Biochemist: How does the starting design, a 94-residue minibinder, sit on its target, a polyketide cyclase/dehydrase from Actinomycetes?

Target: MTLSATGAAHPDMVWQRYADVDRWATWSPQIKAVHSVGRRLGPGLSGTVQGLGGVRAAFVVEAVDHDRRTWTWRVRLGRIRIRLHHEVRPQGRGSTTSLKMHGPRLVLLAYAPLARLALHRLVQP

Starting design: GYEEKVKKLDELLEKAKKVAADPKEFSKVLDEVHEYMKKNIKVKEDLELMILYEHKFFIVGVLEAVKSGLEDEYEYILKKFEEKGNKLFDEIVN

Structural biologist: Binder helices 3 and 4 lie against a helical stretch of the target, from R105 to R121. They cover its nonpolar L106, L109, A110, P113, L114 and L117, while binder E75 and E48 form salt bridges with target R105 and R121, respectively. All structures and binding effects here are predicted by computer, not measured experimentally. Each design is compared with the reference, the best so far.

Biochemist: What does V to L at position 93 do? The binder's valine rests against target H120.

Structural biologist: Predicted binding is reduced. Leucine still meets H120, but contacts shift elsewhere, and binder L52 leaves the target's own L52. The longer side chain may nudge the binder out of position.

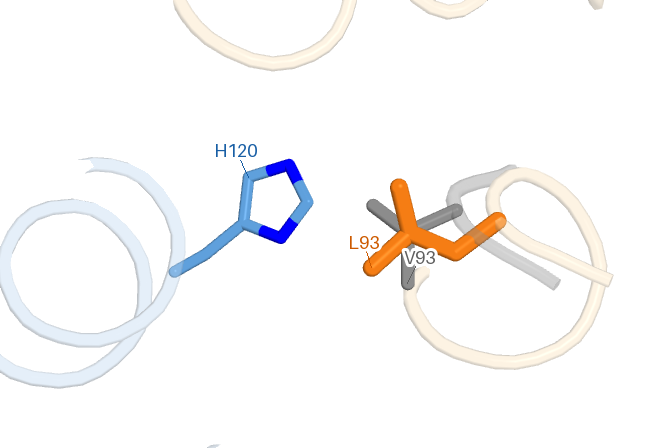
V to L at position 93 beside target H120, with the old side chain gray, the new one orange and target residues blue. Here and below, any dashes link polar atoms that lie close in one sampled model; a bond that most other predictions lack is treated as absent in the text.

Biochemist: Binder F89, in helix 4, lies against target R116, L117 and H120. What about F to Q there?

Structural biologist: Predicted binding is greatly reduced, and the binder cannot be placed reliably. Flexible, polar glutamine is probably a poor substitute for the ring's broad nonpolar surface.

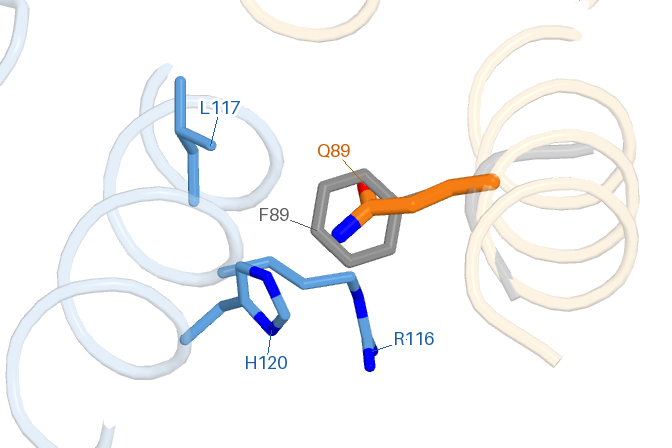
F to Q at position 89, overlaid on the reference pose, with target R116, L117 and H120.

Biochemist: And L to W at position 78, where leucine only grazes target L106?

Structural biologist: That sharply reduces predicted binding. No dependable bound arrangement emerges, so I can only infer that tryptophan is too bulky here.

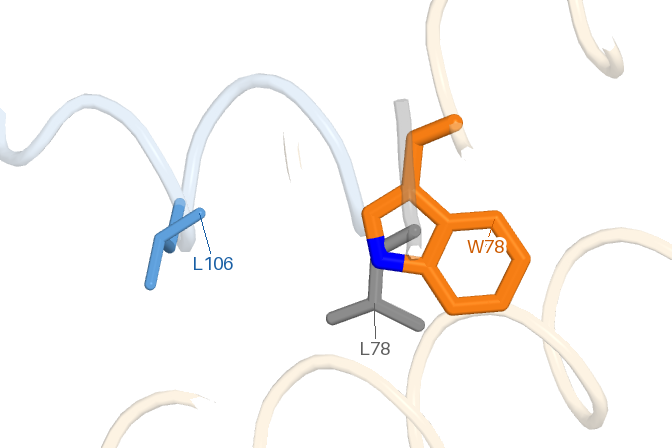
L to W at position 78, with target L106.

Biochemist: Back at the ring facing target R116, L117 and H120, how does F to Y at position 89 fare?

Structural biologist: There is a large reduction in predicted binding. Tyrosine touches H120 and hydrogen-bonds to it, but loses R116 and L117. Accommodating the hydroxyl seems to cost more packing than the bond repays.

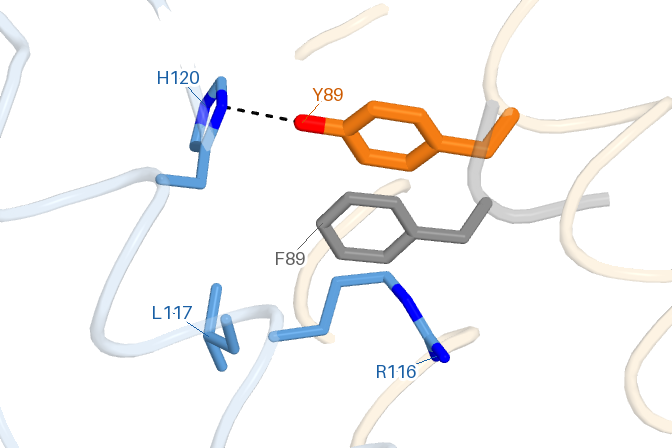
F to Y at position 89, with target R116, L117 and H120.

Biochemist: Binder E71 touches target L106. What happens with E to W at position 71?

Structural biologist: Predicted binding is essentially unchanged. Tryptophan also touches L106, and binder D90 gains a salt bridge with target R116, without evident benefit. The starting design remains the reference.

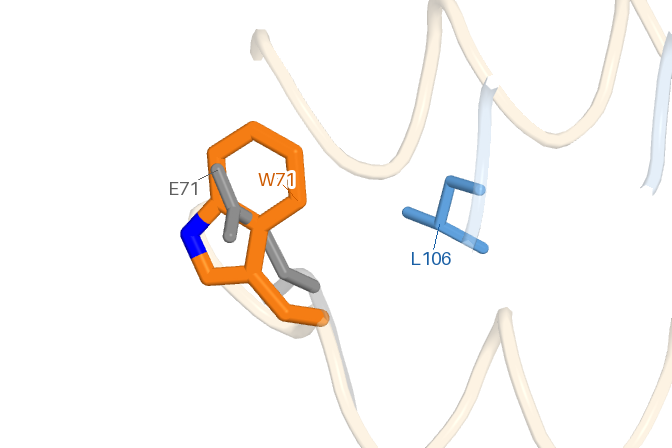
E to W at position 71, with target L106.

Biochemist: What of E to I at position 82, where glutamate lies against target L109?

Structural biologist: The mutation reduces predicted binding. Isoleucine contacts target P113 instead, and the two L52 residues separate. Glutamate's longer reach may suit this spot better than a branched hydrocarbon.

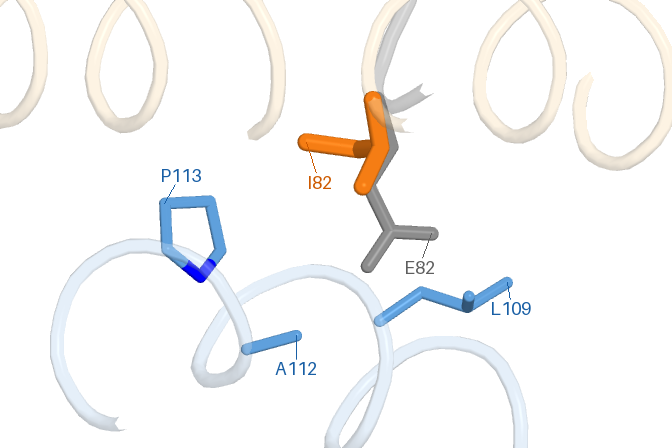
E to I at position 82, with target L109, A112 and P113.

Biochemist: In helix 3, binder F58 sits on target L109 and A110. What follows from F to W there?

Structural biologist: Predicted binding is much reduced, leaving no trustworthy model of the complex. The larger ring may hold the binder away from the target helix.

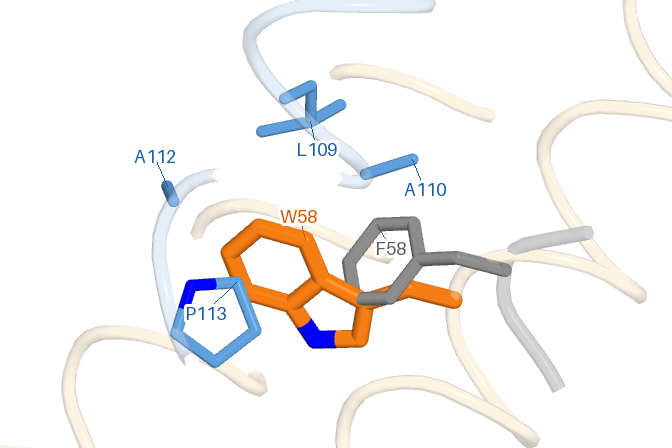
F to W at position 58, with target L109, A110, A112 and P113.

Biochemist: How about V to D at position 93, the contact with target H120?

Structural biologist: Predicted binding drops steeply, and the binder's placement becomes uncertain. Aspartate probably pays a penalty for shedding water where valine offered nonpolar contact.

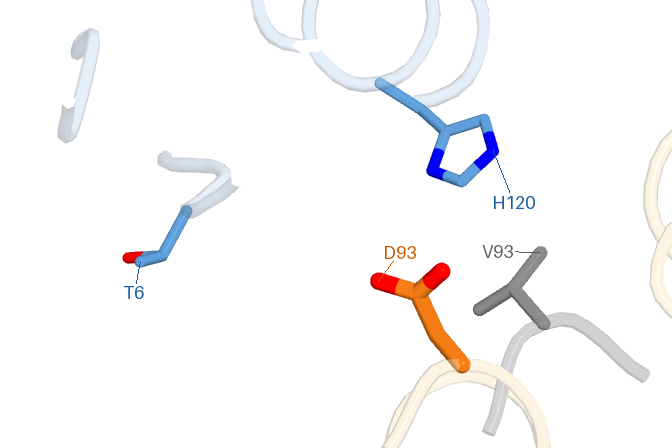
V to D at position 93, with target T6 and H120.

Biochemist: And V to S at position 93, against the same histidine?

Structural biologist: Predicted binding is reduced, though less severely. Serine only brushes target H120, suggesting it is too small to replace valine's packing.

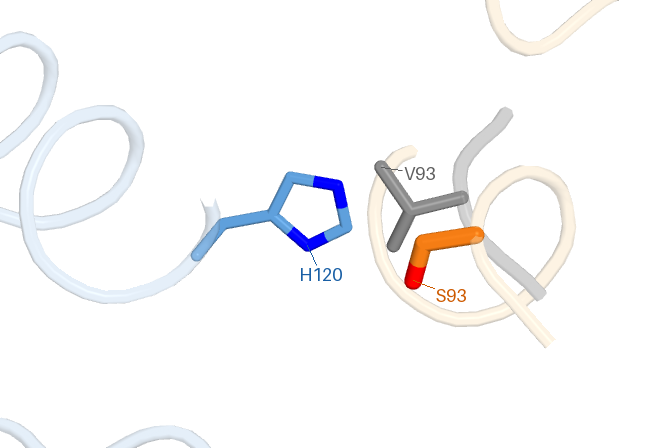
V to S at position 93, with target H120.

Biochemist: What does F to A at position 58 do, where the ring meets target L109 and A110?

Structural biologist: Predicted binding is greatly improved, and this design becomes the reference. Alanine keeps A110 but gives up L109. Binder N86 settles against target R116, while the L52 pair parts. Phenylalanine was probably crowding a place where the helices approach closely.

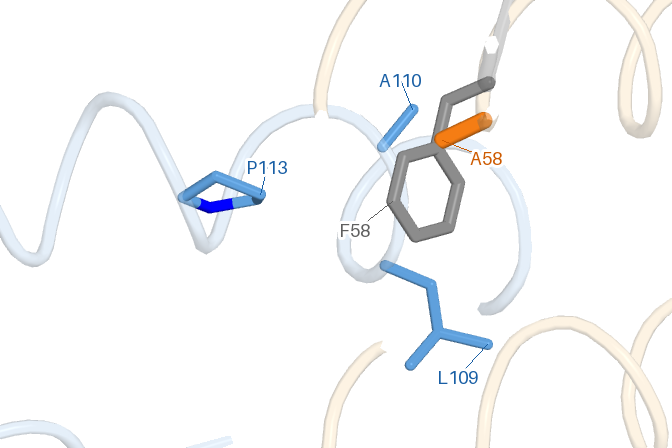
F to A at position 58, with target L109, A110 and P113.

Biochemist: With A58 carried forward, what about K to F at position 79? The lysine leans on target L109.

Structural biologist: Predicted binding stays about level, so lysine is retained. Phenylalanine keeps L109 and binder L78 joins it, but binder D72 loses a salt bridge with target R105. These changes may cancel.

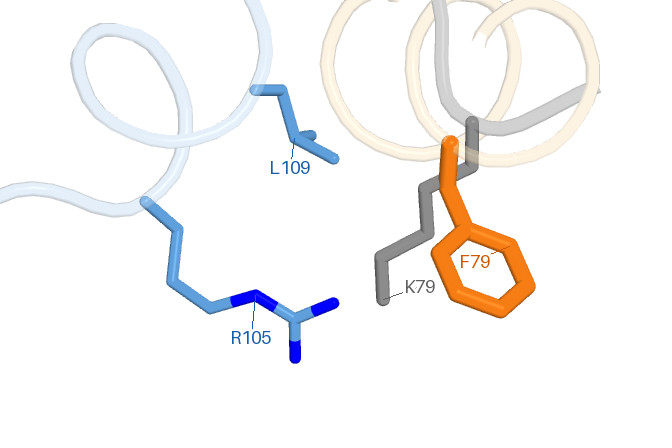
K to F at position 79, with target R105 and L109.

Biochemist: Binder I51, in helix 3, contacts target P113, L114 and L117. How does I to A there fare?

Structural biologist: It improves predicted binding, giving a reference with both A51 and A58. Alanine retains P113 and L117 and lets go of L114. Binder E48 now reaches target P29 and the L52 pair meets again, although binder N86 packs less against target R116. A smaller side chain may let helix 3 sit closer.

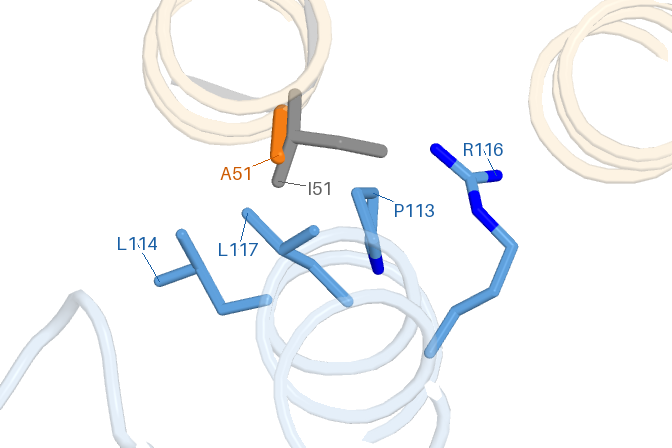
I to A at position 51, with target P113, L114, R116 and L117.

Biochemist: In that background, what about A to W at position 58, where alanine touches target A110?

Structural biologist: Predicted binding is heavily reduced. Tryptophan reaches target L109 and A110, but binder I59 loses A110 and binder E82 loses L109. The ring appears to act as a wedge, making its own contacts at its neighbours' expense.

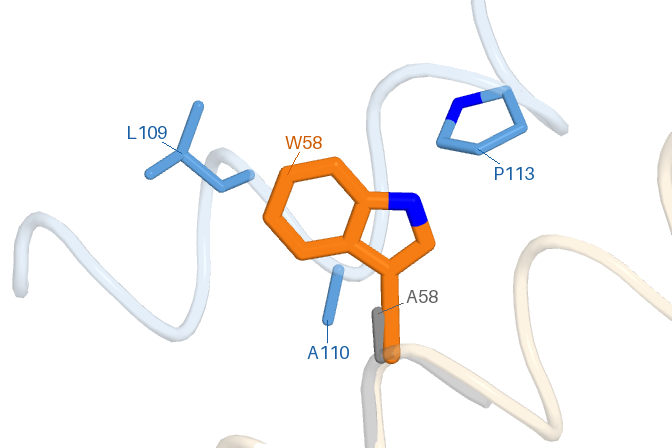
A to W at position 58, with target L109, A110 and P113.

Biochemist: And D to E at position 90, which has no consistent target contact in the reference?

Structural biologist: Predicted binding is effectively unchanged. Glutamate keeps the charge and likewise finds no lasting partner. Binder E82 gains a salt bridge with target R116, to no apparent advantage.

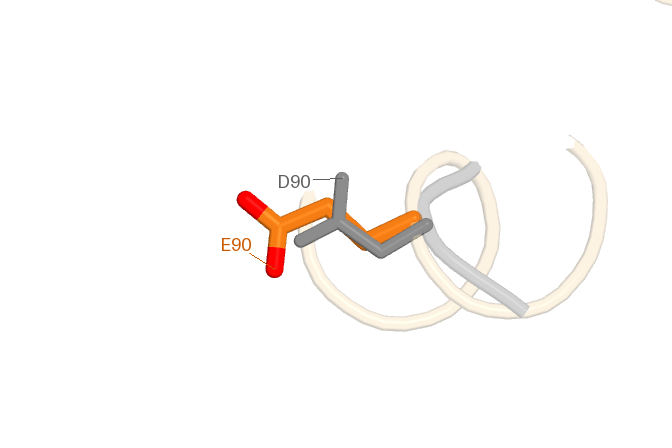
D to E at position 90.

Biochemist: Binder Y74 just skims target L106. What comes of Y to A at position 74?

Structural biologist: There is no clear change in predicted binding. Alanine skims L106 too, so the ring probably adds little. At target R116, a salt bridge from binder E82 and packing from binder N86 replace N86's hydrogen bond.

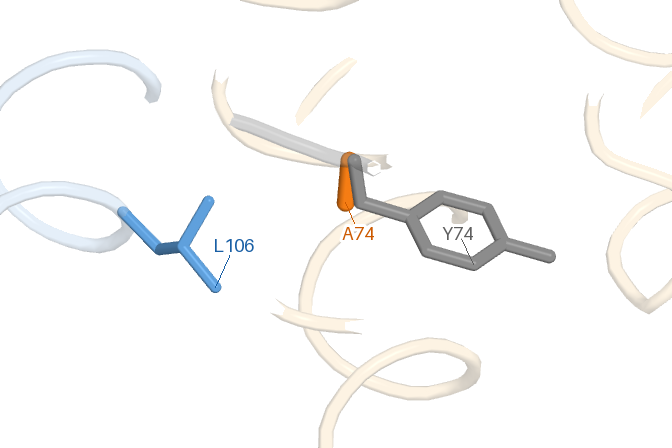
Y to A at position 74, with target L106.

Biochemist: What about V to T at position 93, where valine rests on target H120?

Structural biologist: Predicted binding holds steady. Threonine preserves that contact and closely matches valine's branched shape. Alongside leucine, serine and aspartate in the starting background, this suggests that shape matters and a hydroxyl is tolerable.

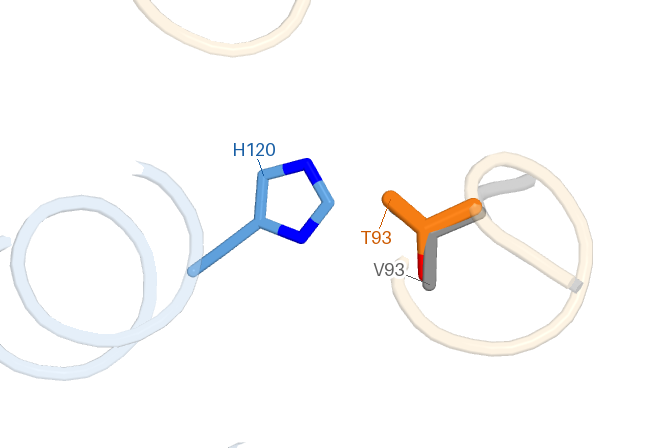
V to T at position 93, with target H120.

Biochemist: And E to K at position 4, in helix 1, where glutamate makes no stable target contact?

Structural biologist: The charge reversal leaves predicted binding about the same. Lysine makes no stable contact either, presumably because it lies outside the interface.

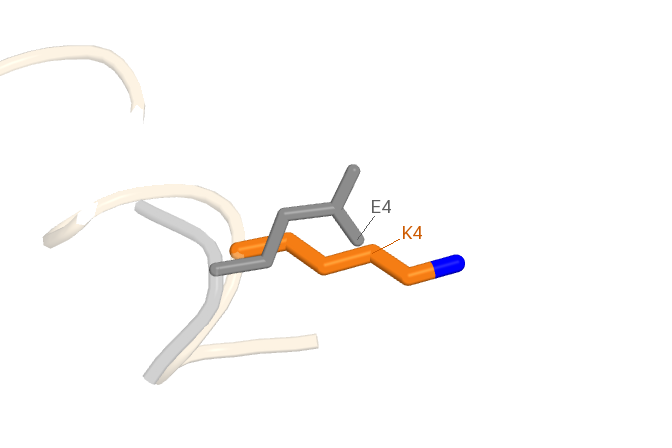
E to K at position 4.

Biochemist: Binder H55 touches target A110 and L114 and hydrogen-bonds to A110's backbone. What does H to F at position 55 do?

Structural biologist: Predicted binding is practically unchanged. Phenylalanine loses the hydrogen bond, keeps both packing partners and adds target L52 and Y111. Wider nonpolar contact may offset the missing bond.

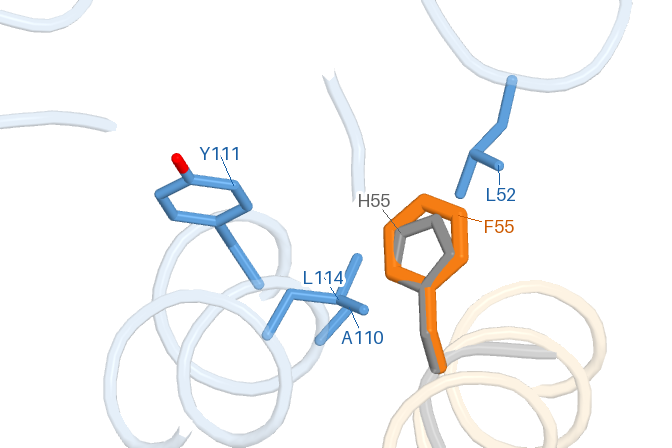
H to F at position 55, with target L52, A110, Y111 and L114.

Biochemist: Which design ranks highest overall?

Structural biologist: The one carrying just F to A at position 58 and I to A at position 51. Its predicted binding is greatly improved over the start, and its interface is modelled with confidence.

Final design: GYEEKVKKLDELLEKAKKVAADPKEFSKVLDEVHEYMKKNIKVKEDLELMALYEHKFAIVGVLEAVKSGLEDEYEYILKKFEEKGNKLFDEIVN

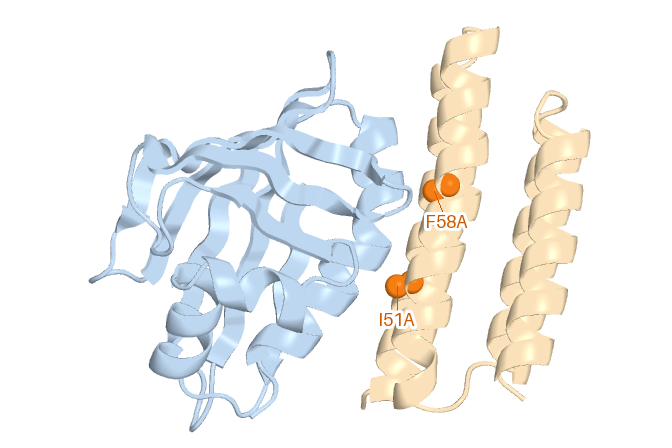
The final complex, with the target pale blue, the binder pale orange and the changed side chains, A51 and A58, as orange spheres.

Biochemist: So what does this target want from a binder?

Structural biologist: The predictions favor small side chains where helix 3 meets the target helix: alanine at 58 against target A110, and at 51 against target P113 and L117. Between them, position 55 accepts histidine or phenylalanine. On helix 4, they favor phenylalanine at 89 across target R116, L117 and H120, and valine or threonine at 93 against H120. Binder E48 and E75 pair with the flanking target arginines, though no mutation tests their worth.

They disfavor large rings at 58, tryptophan at 78, isoleucine at 82, glutamine or tyrosine at 89, and leucine, serine or aspartate at 93. Close fit appears to matter more here than added hydrophobic bulk.